# Reshaping a minibinder for Borrelia hermsii SpoVG

The target is the putative septation protein SpoVG from Borrelia hermsii: MNITDVRIRRVDNKNPGSKLLAYVTVTFDDCLVLHNIRVIRGQKGVFIVMPNRRTKVGEYKDIVHPINQSFREILQSAIFKEYVKENPSSLELEIG

The starting design is an 87-residue minibinder: GRSPPALTDKDGNKIATGAIDESGNYYLFAYDKNDKAILMIKIDEKGNYTVVKFDEKGVPSLVKKPDKDQKEAVKLAEKLVEILKKQ

Here is the predicted structure of the unmutated complex.
């Protein structure tokens, strides 16, 4: 399974309470598109959130996720490659 | 904004920082002379690394056995992480 396209839509939100940095769309094998992946600012850095739903007890459960570490590494590398390319200065908030 | 810090090899390929994830892993990207990403190098807190390569179309794949040039890129990436940790 190959990742054949990644598109980033940055959230232009200067609200100090917002941690959402971008929405991501990923295309697999030029034939399947996954929407609503998000890039989130965490305390140590950024992280990727898969499409999810809120459960009855208020937890968030992914509806789509990588099932092995190798594909998780491939997916994250592809997303971060496009994320840093389009706005390299925004990642300085996470590094410096 | 500012450009991310970078190290350049003798062939003109550059390693730059891209991201730090919530677990403290560094994601570093190697670019060729045309500024096209050719590798991602992830370095964890223990110094273990993972290498992902990008083909001509930008399709990523995991590298299990890095070649000589990829190992040189890892060495540059490790140096860059040490520089960043001092900031």
């Amino acid at each position: 399974m190959n990742i054949t396209d990644v598109r980033i839509r940055r959230v232009d939100n200067k609200n100090p309470g917002s941690k959402l940095l971008a929405y991501v769309t990923v295309t697999f094998d030029d034939c399947l598109v996954l929407h609503n992946i998000r890039v989130i600012r965490g305390q140590k850095g950024v992280f990727i959130v898969m499409p999810n739903r809120r459960t009855k007890v208020g937890e968030y459960k992914d509806i789509v996720h990588p099932i092995n570490q190798s594909f998780r590494e491939i997916l994250q590398s592809a997303i971060f490659k496009e994320y840093v390319k389009e706005n390299p200065s925004s990642l300085e908030l996470e590094i410096g | 904004g500012r450009s991310p810090p970078a190290l350049t090899d003798k062939d003109g390929n550059k390693i730059a920082t891209g991201a730090i994830d919530e677990s403290g892993n560094y994601y570093l990207f190697a670019y060729d002379k045309n500024d096209k990403a050719i590798l991602m190098i992830k370095i964890d807190e223990k110094g273990n690394y993972t290498v992902v390569k990008f083909d001509e179309k930008g399709v990523p794949s995991l590298v299990k056995k890095p070649d000589k040039d990829q190992k040189e890129a890892v060495k540059l990436a490790e140096k860059l992480v040490e520089i960043l940790k001092k900031q």

In the starting model, the binder lays a β-sheet across a target helix. That helix offers hydrophobic side chains (Ile74, Phe80, Val84) among polar and charged ones (Glu73, Gln76, Ser77, Lys81). On one side, the binder makes backbone hydrogen bonds to a target strand at Val46. On the other, it meets the target's N-terminus.

Each candidate makes one or more changes to the baseline, meaning the best design so far. All structures and effects described here come from calculation, with no experimental measurement behind them.

## R2Y+M40T

Binder Arg2 sits in a loop with no stable target contact, while Met40, in the sheet, rests against target Ser77. The predicted effect is neutral, and the baseline stays. Tyr2 reaches target Glu92, and Thr40 still meets Ser77, which suggests that this contact does not need a long side chain.

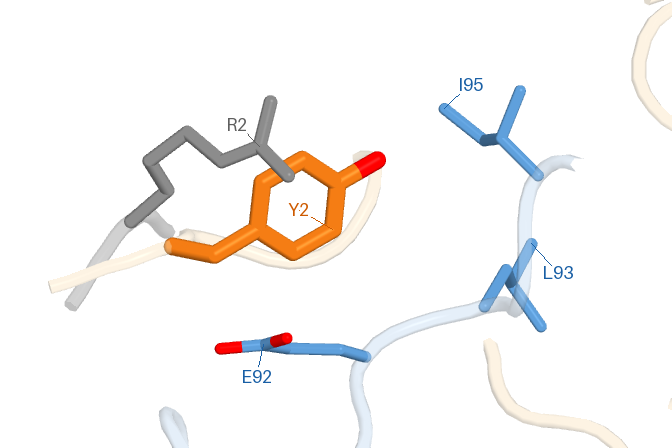
R2Y near target Glu92, Leu93 and Ile95, with the old binder overlaid on the new pose, the old side chain gray, the new one orange and target residues blue. Only one of the repeated predictions is pictured each time, with dashes for its possible hydrogen bonds; the discussion ignores those that don't recur across predictions.

## Y27S

Tyr27, on the binder's third strand, hydrogen-bonds to target Gln76 and lies against Phe80. With serine here, the candidate is predicted to bind worse. The binder adopts a different pose, in which Ser27 only grazes target Lys85. Serine keeps a hydroxyl but probably lacks the reach and flat surface to span the same patch of helix.

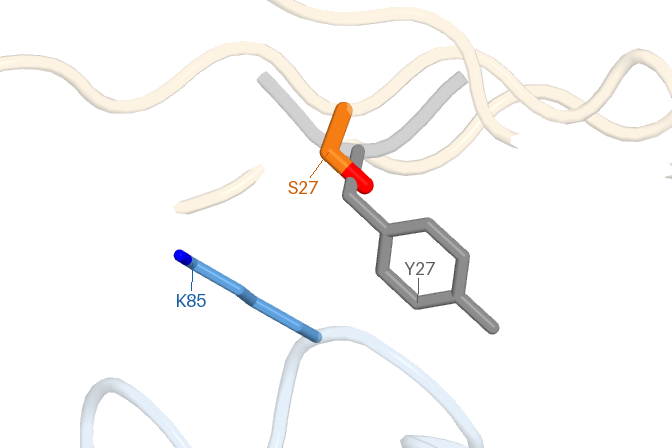
Y27S with target Lys85, the old binder overlaid on the new pose.

## L62R

Leu62, on the binder's sixth strand, makes a hydrophobic contact with target Ile74. Arginine is disfavored by the calculation, and the binder can no longer be placed reliably. There are no new contacts to interpret, but a charged group is plausibly a poor neighbor for isoleucine.

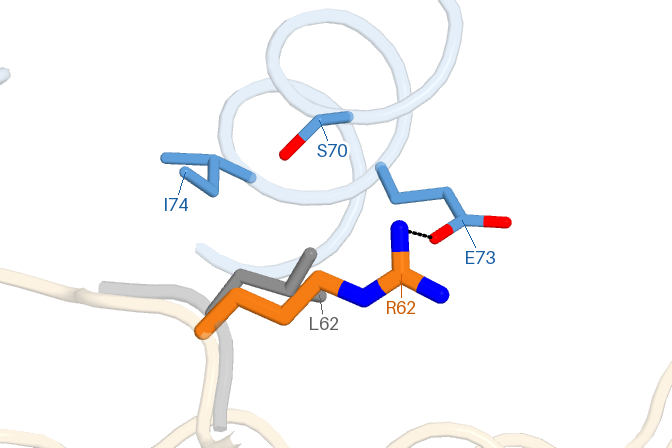
L62R with target Ser70, Glu73 and Ile74.

## G1Q

Gly1, at the binder's N-terminal tip, has no lasting contact with the target. Predicted binding is about the same with glutamine, so the change is not kept. Gln1 finds no partner either, as might be expected at a loose chain end.

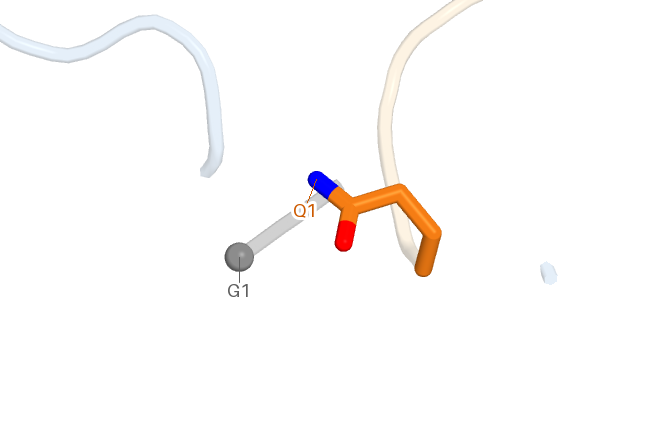
G1Q, with the old binder overlaid on the new pose and no target residue near enough to draw.

## S23Y

Ser23 lies in a binder loop and just brushes target Lys44. The calculation shows no real preference for either residue, and the starting design remains the baseline. Tyr23 forms no stable contact, so its extra surface seems to go unused.

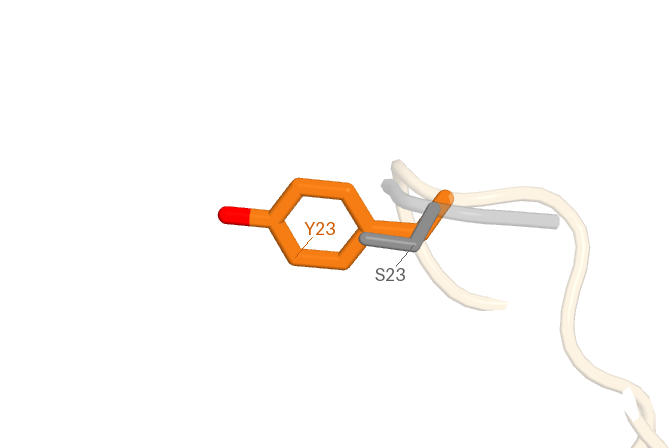
S23Y, with no target residue near enough to draw.

## P5K+A19P

Binder Pro5 is a loop residue without a regular partner. Ala19, on the second strand, touches target Phe80 and Leu91. Together the changes are expected to enhance affinity, and this candidate becomes the baseline.

The pose shifts. Pro19 nestles among target Val46, Phe80 and Val84, while Lys5 lies along Ser89 and Leu91 in the target's C-terminal tail. Binder Pro4 and Leu7 also pick up target Leu93. Proline's nonpolar ring may fill the space between the target's strand and helix better than a methyl group, though the gain cannot be assigned to either change alone.

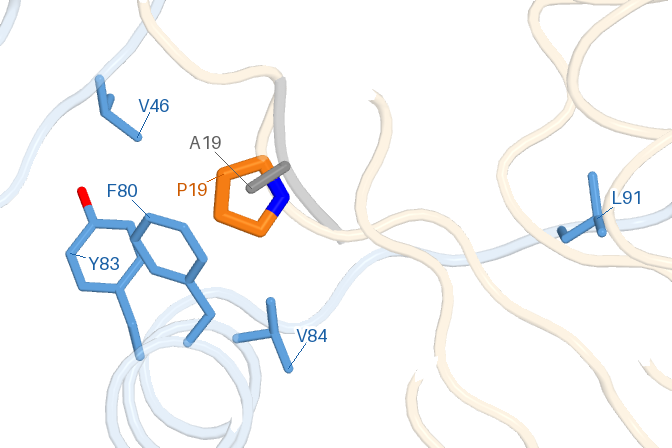
A19P with target Val46, Phe80, Tyr83, Val84 and Leu91.

## L7I+M40F+V59N

On the binder's first strand, Leu7 contacts target Leu93 and Ile95. Elsewhere in the sheet, Met40 meets target Ser77 and Val59 meets target Asn2. The predicted effect is negative.

Ile7 loses its hold on the tail, Phe40 stays on Ser77, and Asn59 moves to target Thr4. Isoleucine branches closer to the backbone than leucine and may fit the tail's hydrophobic residues less well, but the other changes could share the blame.

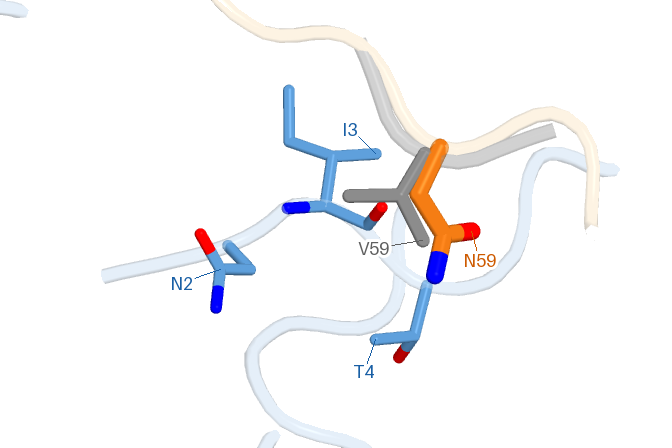
V59N with target Asn2, Ile3 and Thr4.

## A6E+F54Y+L62K

All three positions lie in binder strands. Ala6 lightly touches target Leu91 and Leu93, Phe54 leans on target Ser77 and Lys81, and Leu62 now only skims target Ser70 and Ile74. This combination is expected to reduce affinity.

In a shifted pose, Glu6 merely brushes target Ser90, Tyr54 keeps only Lys81, and Lys62 has no stable partner. Binder Leu7 also lets go of target Leu93. Making these nonpolar positions more polar probably suits the site poorly, and Lys62 echoes the earlier arginine result.

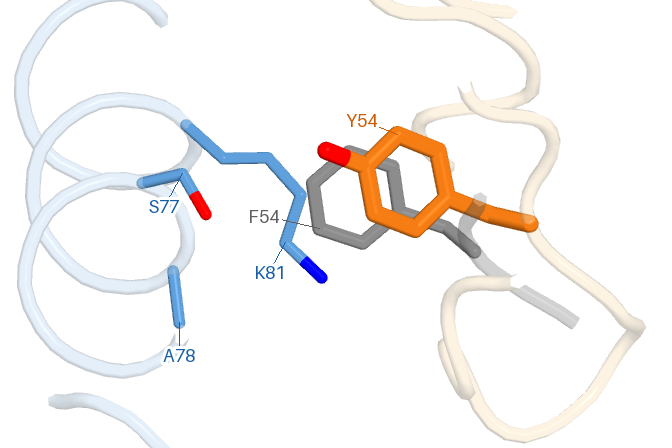
F54Y with target Ser77, Ala78 and Lys81.

## A16V+T17L+F29L

Ala16 and Thr17, on the binder's second strand, make no sustained target contact. Phe29, on the third, touches target Phe80, Lys81 and Val84. The candidate is predicted to bind far better, and all three changes are carried forward.

Leu29 keeps Lys81 and Val84 but gives up Phe80, which binder Met40 now reaches. Binder Tyr27 gains a hydrogen bond to target Glu73 and settles against Gln76. The smaller leucine may let its neighbors fit the helix more closely. Val16 and Leu17 still do not engage the target, although valine's preference for strands could steady the sheet. The contacts do not reveal which change matters most.

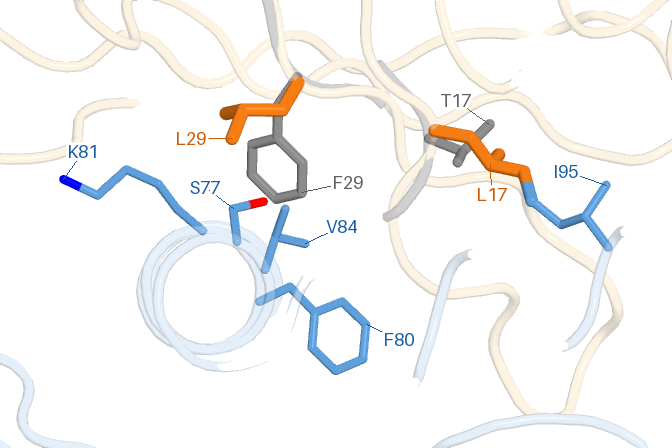
F29L and T17L with target Ser77, Phe80, Lys81, Val84 and Ile95.

## I20Q+Y27L

Binder Ile20 pairs its backbone with target Val46. Tyr27 hydrogen-bonds to target Glu73 and Gln76 and lies against Gln76 and Phe80. The calculation disfavors this pair of changes.

Gln20 preserves the backbone bond, whereas Leu27 retains only Phe80. Position 27 is therefore the likelier cause: leucine seems to serve the hydrophobic part of the patch while leaving the polar part unattended.

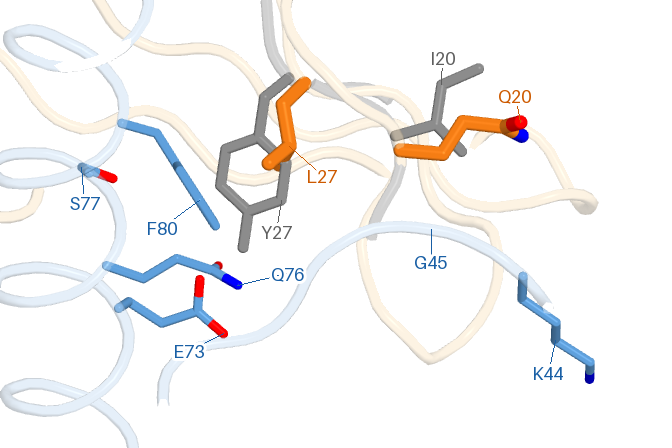
Y27L and I20Q with target Lys44, Gly45, Glu73, Gln76, Ser77 and Phe80.

## G58D

Gly58, on the binder's sixth strand, makes only glancing contact with target Lys81. The predicted effect is slightly positive, and aspartate joins the baseline. Asp58 forms a salt bridge with Lys81 but also sits near target Glu82. Repulsion between the negative charges may explain why the gain is small.

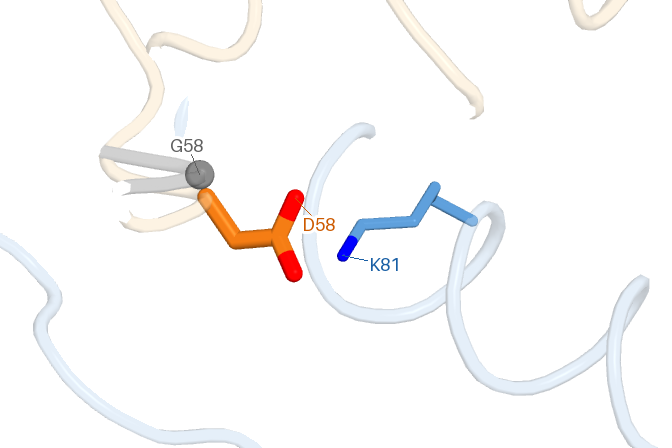
G58D with target Lys81.

## K42R+V59E+L76Y

In the binder's sheet, Lys42 forms a salt bridge with target Glu73, and Val59 touches target Asn2. Leu76, in the binder's helix, meets target Ile95. Expected affinity is essentially unchanged, and so the baseline holds.

Arg42 preserves the salt bridge, Glu59 hydrogen-bonds to Asn2 and touches target Thr4, and Tyr76 loses Ile95. Gains and losses may cancel, or each may simply be small.

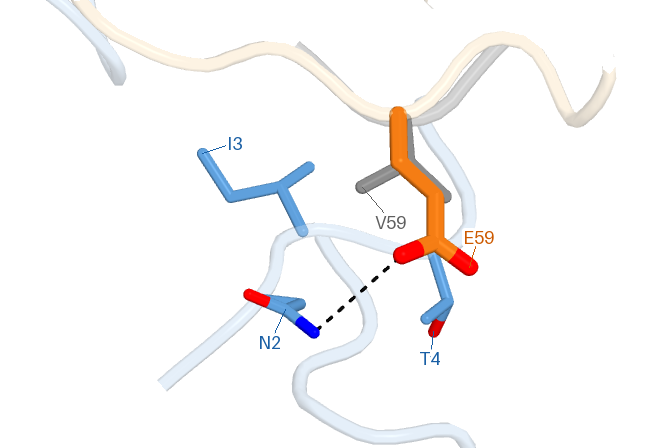
V59E with target Asn2, Ile3 and Thr4.

## E22G

From a binder loop, Glu22 lies along target Gly42, Lys44, Gly45 and Phe47 and hydrogen-bonds to the backbone of Gln43. Glycine is expected to reduce affinity. Gly22 makes a backbone hydrogen bond to target Val46, but the former contacts disappear. The side chain probably helps anchor this edge of the interface, and glycine may also loosen the binder's loop.

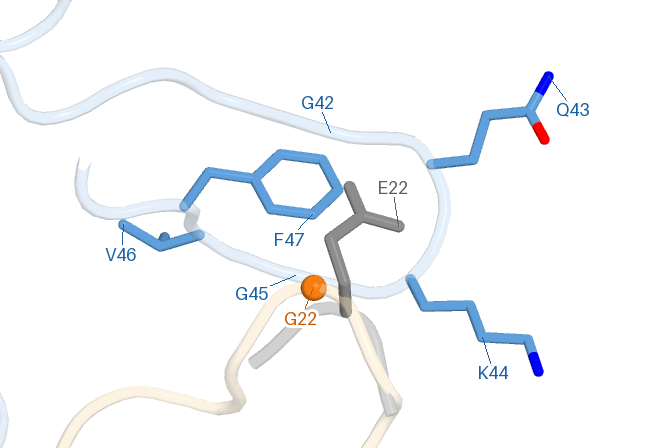
E22G with target Gly42, Gln43, Lys44, Gly45, Val46 and Phe47.

## K5W+P60A

Binder Lys5 now only grazes target Leu91, while Pro60, on the sixth strand, sits among target Ile3, Ile74 and Ala78. This candidate is predicted to bind far worse.

No reliable bound arrangement emerges, so contacts cannot explain the result. Alanine may underfill the hydrophobic hollow that proline occupies, bulky tryptophan may disturb the fit near the target's tail, or both may contribute.

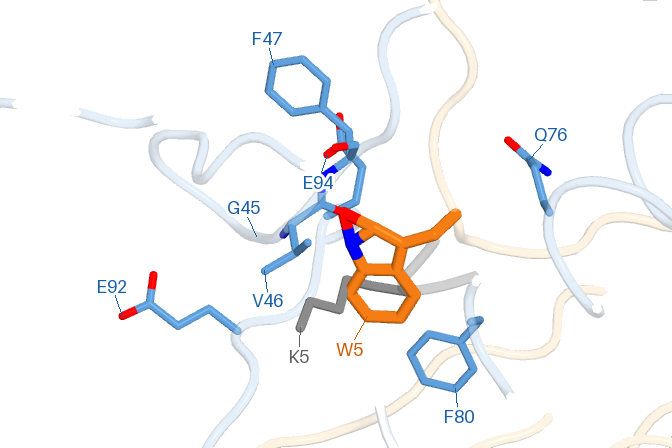
K5W with target Gly45, Val46, Phe47, Gln76, Phe80, Glu92 and Glu94, the old binder overlaid on the new pose.

## P4L+Y27H+K79I

Pro4, in the binder's opening loop, brushes target Leu91. Tyr27 engages target Glu73, Gln76 and Phe80, and Lys79, in the binder's helix, touches target Ile95. The calculation rates this candidate about level with the baseline, and it is not adopted.

Leu4 reaches target Glu92 and Leu93, and Ile79 keeps Ile95. His27 lacks tyrosine's hydrogen bonds yet still covers Gln76 and Phe80. Set beside the serine and leucine results, this hints that a flat ring matters more than those bonds, although the new tail contacts could be masking a loss.

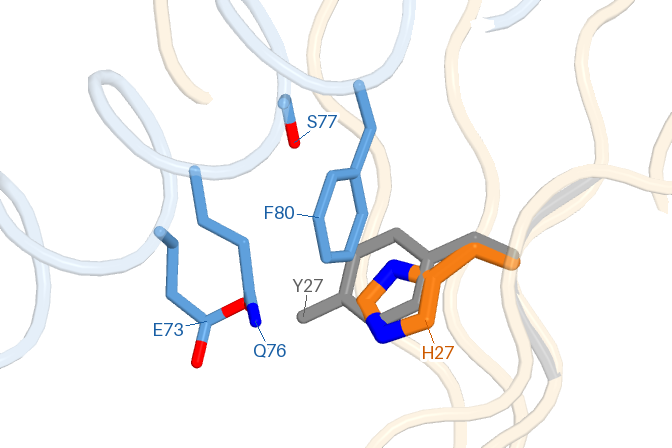
Y27H with target Glu73, Gln76, Ser77 and Phe80.

## V52S+L76M

Val52, on the binder's fifth strand, rests on target Ser77, and binder Leu76 contacts target Ile95. The predicted effect is negative.

Ser52 scarcely reaches Ser77, Met76 loses Ile95, and binder Phe54 and Pro60 both part from target Ala78. Since the Tyr76 candidate loses Ile95 without an overall penalty, Ser52 is the stronger suspect, perhaps because it leaves a gap between the binder's sheet and the target's helix.

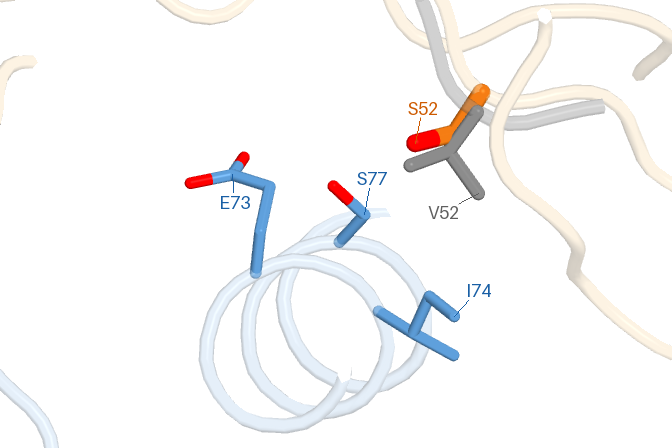
V52S with target Glu73, Ile74 and Ser77.

## P5K+A16V+T17L+A19P+F29L+G58D

The best design overall combines these changes and is predicted to bind far better than the start: GRSPKALTDKDGNKIVLGPIDESGNYYLLAYDKNDKAILMIKIDEKGNYTVVKFDEKDVPSLVKKPDKDQKEAVKLAEKLVEILKKQ

Its interface is modelled with confidence. The binder's sheet still covers the target helix, and binder Ala6, Thr8 and Lys10 now form backbone hydrogen bonds along the target's tail at Leu91, Leu93 and Ile95.

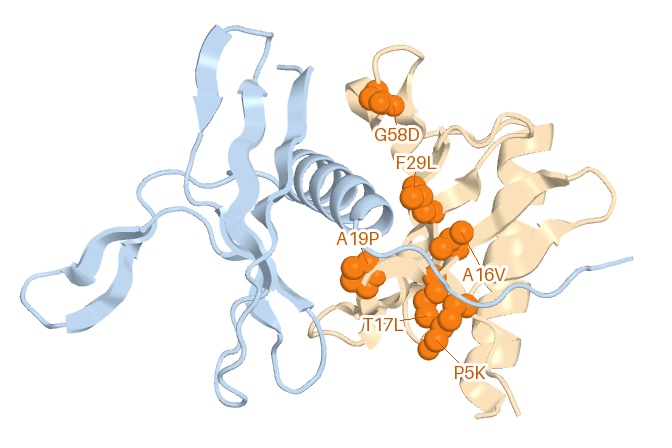
The final complex, with the target pale blue, the binder pale orange and side chains that differ from the start as orange spheres.

## What SpoVG wants from a binder

The predictions favor compact nonpolar side chains against the target helix. Binder Pro19 and Leu29 cover the region around target Phe80 and Val84, Val52 meets target Ser77, and Pro60 and Leu62 gather around target Ile74. An aromatic ring appears preferable at binder position 27, spanning target Gln76 and Phe80. Many of these preferences are inferred from changes made in groups.

At the edges, the models favor backbone pairing with target Val46 and the tail, supported by binder Leu7 against target Leu93 and Ile95 and by binder Glu22 along the target's Gly42 to Gly45 loop. Charges beside the helix fare best with a partner: lysine or arginine at binder position 42 for target Glu73 and, for a slight predicted gain, aspartate at 58 for target Lys81.

The clearest things to avoid in the binder, by these predictions, are serine at 27, glycine at 22 and a positive charge at 62. Shrinking Val52 or Pro60, or placing tryptophan at 5, also looks risky, though each is tested only alongside another change. Larger side chains at positions 1 and 23, where they find no partner, bring no predicted benefit.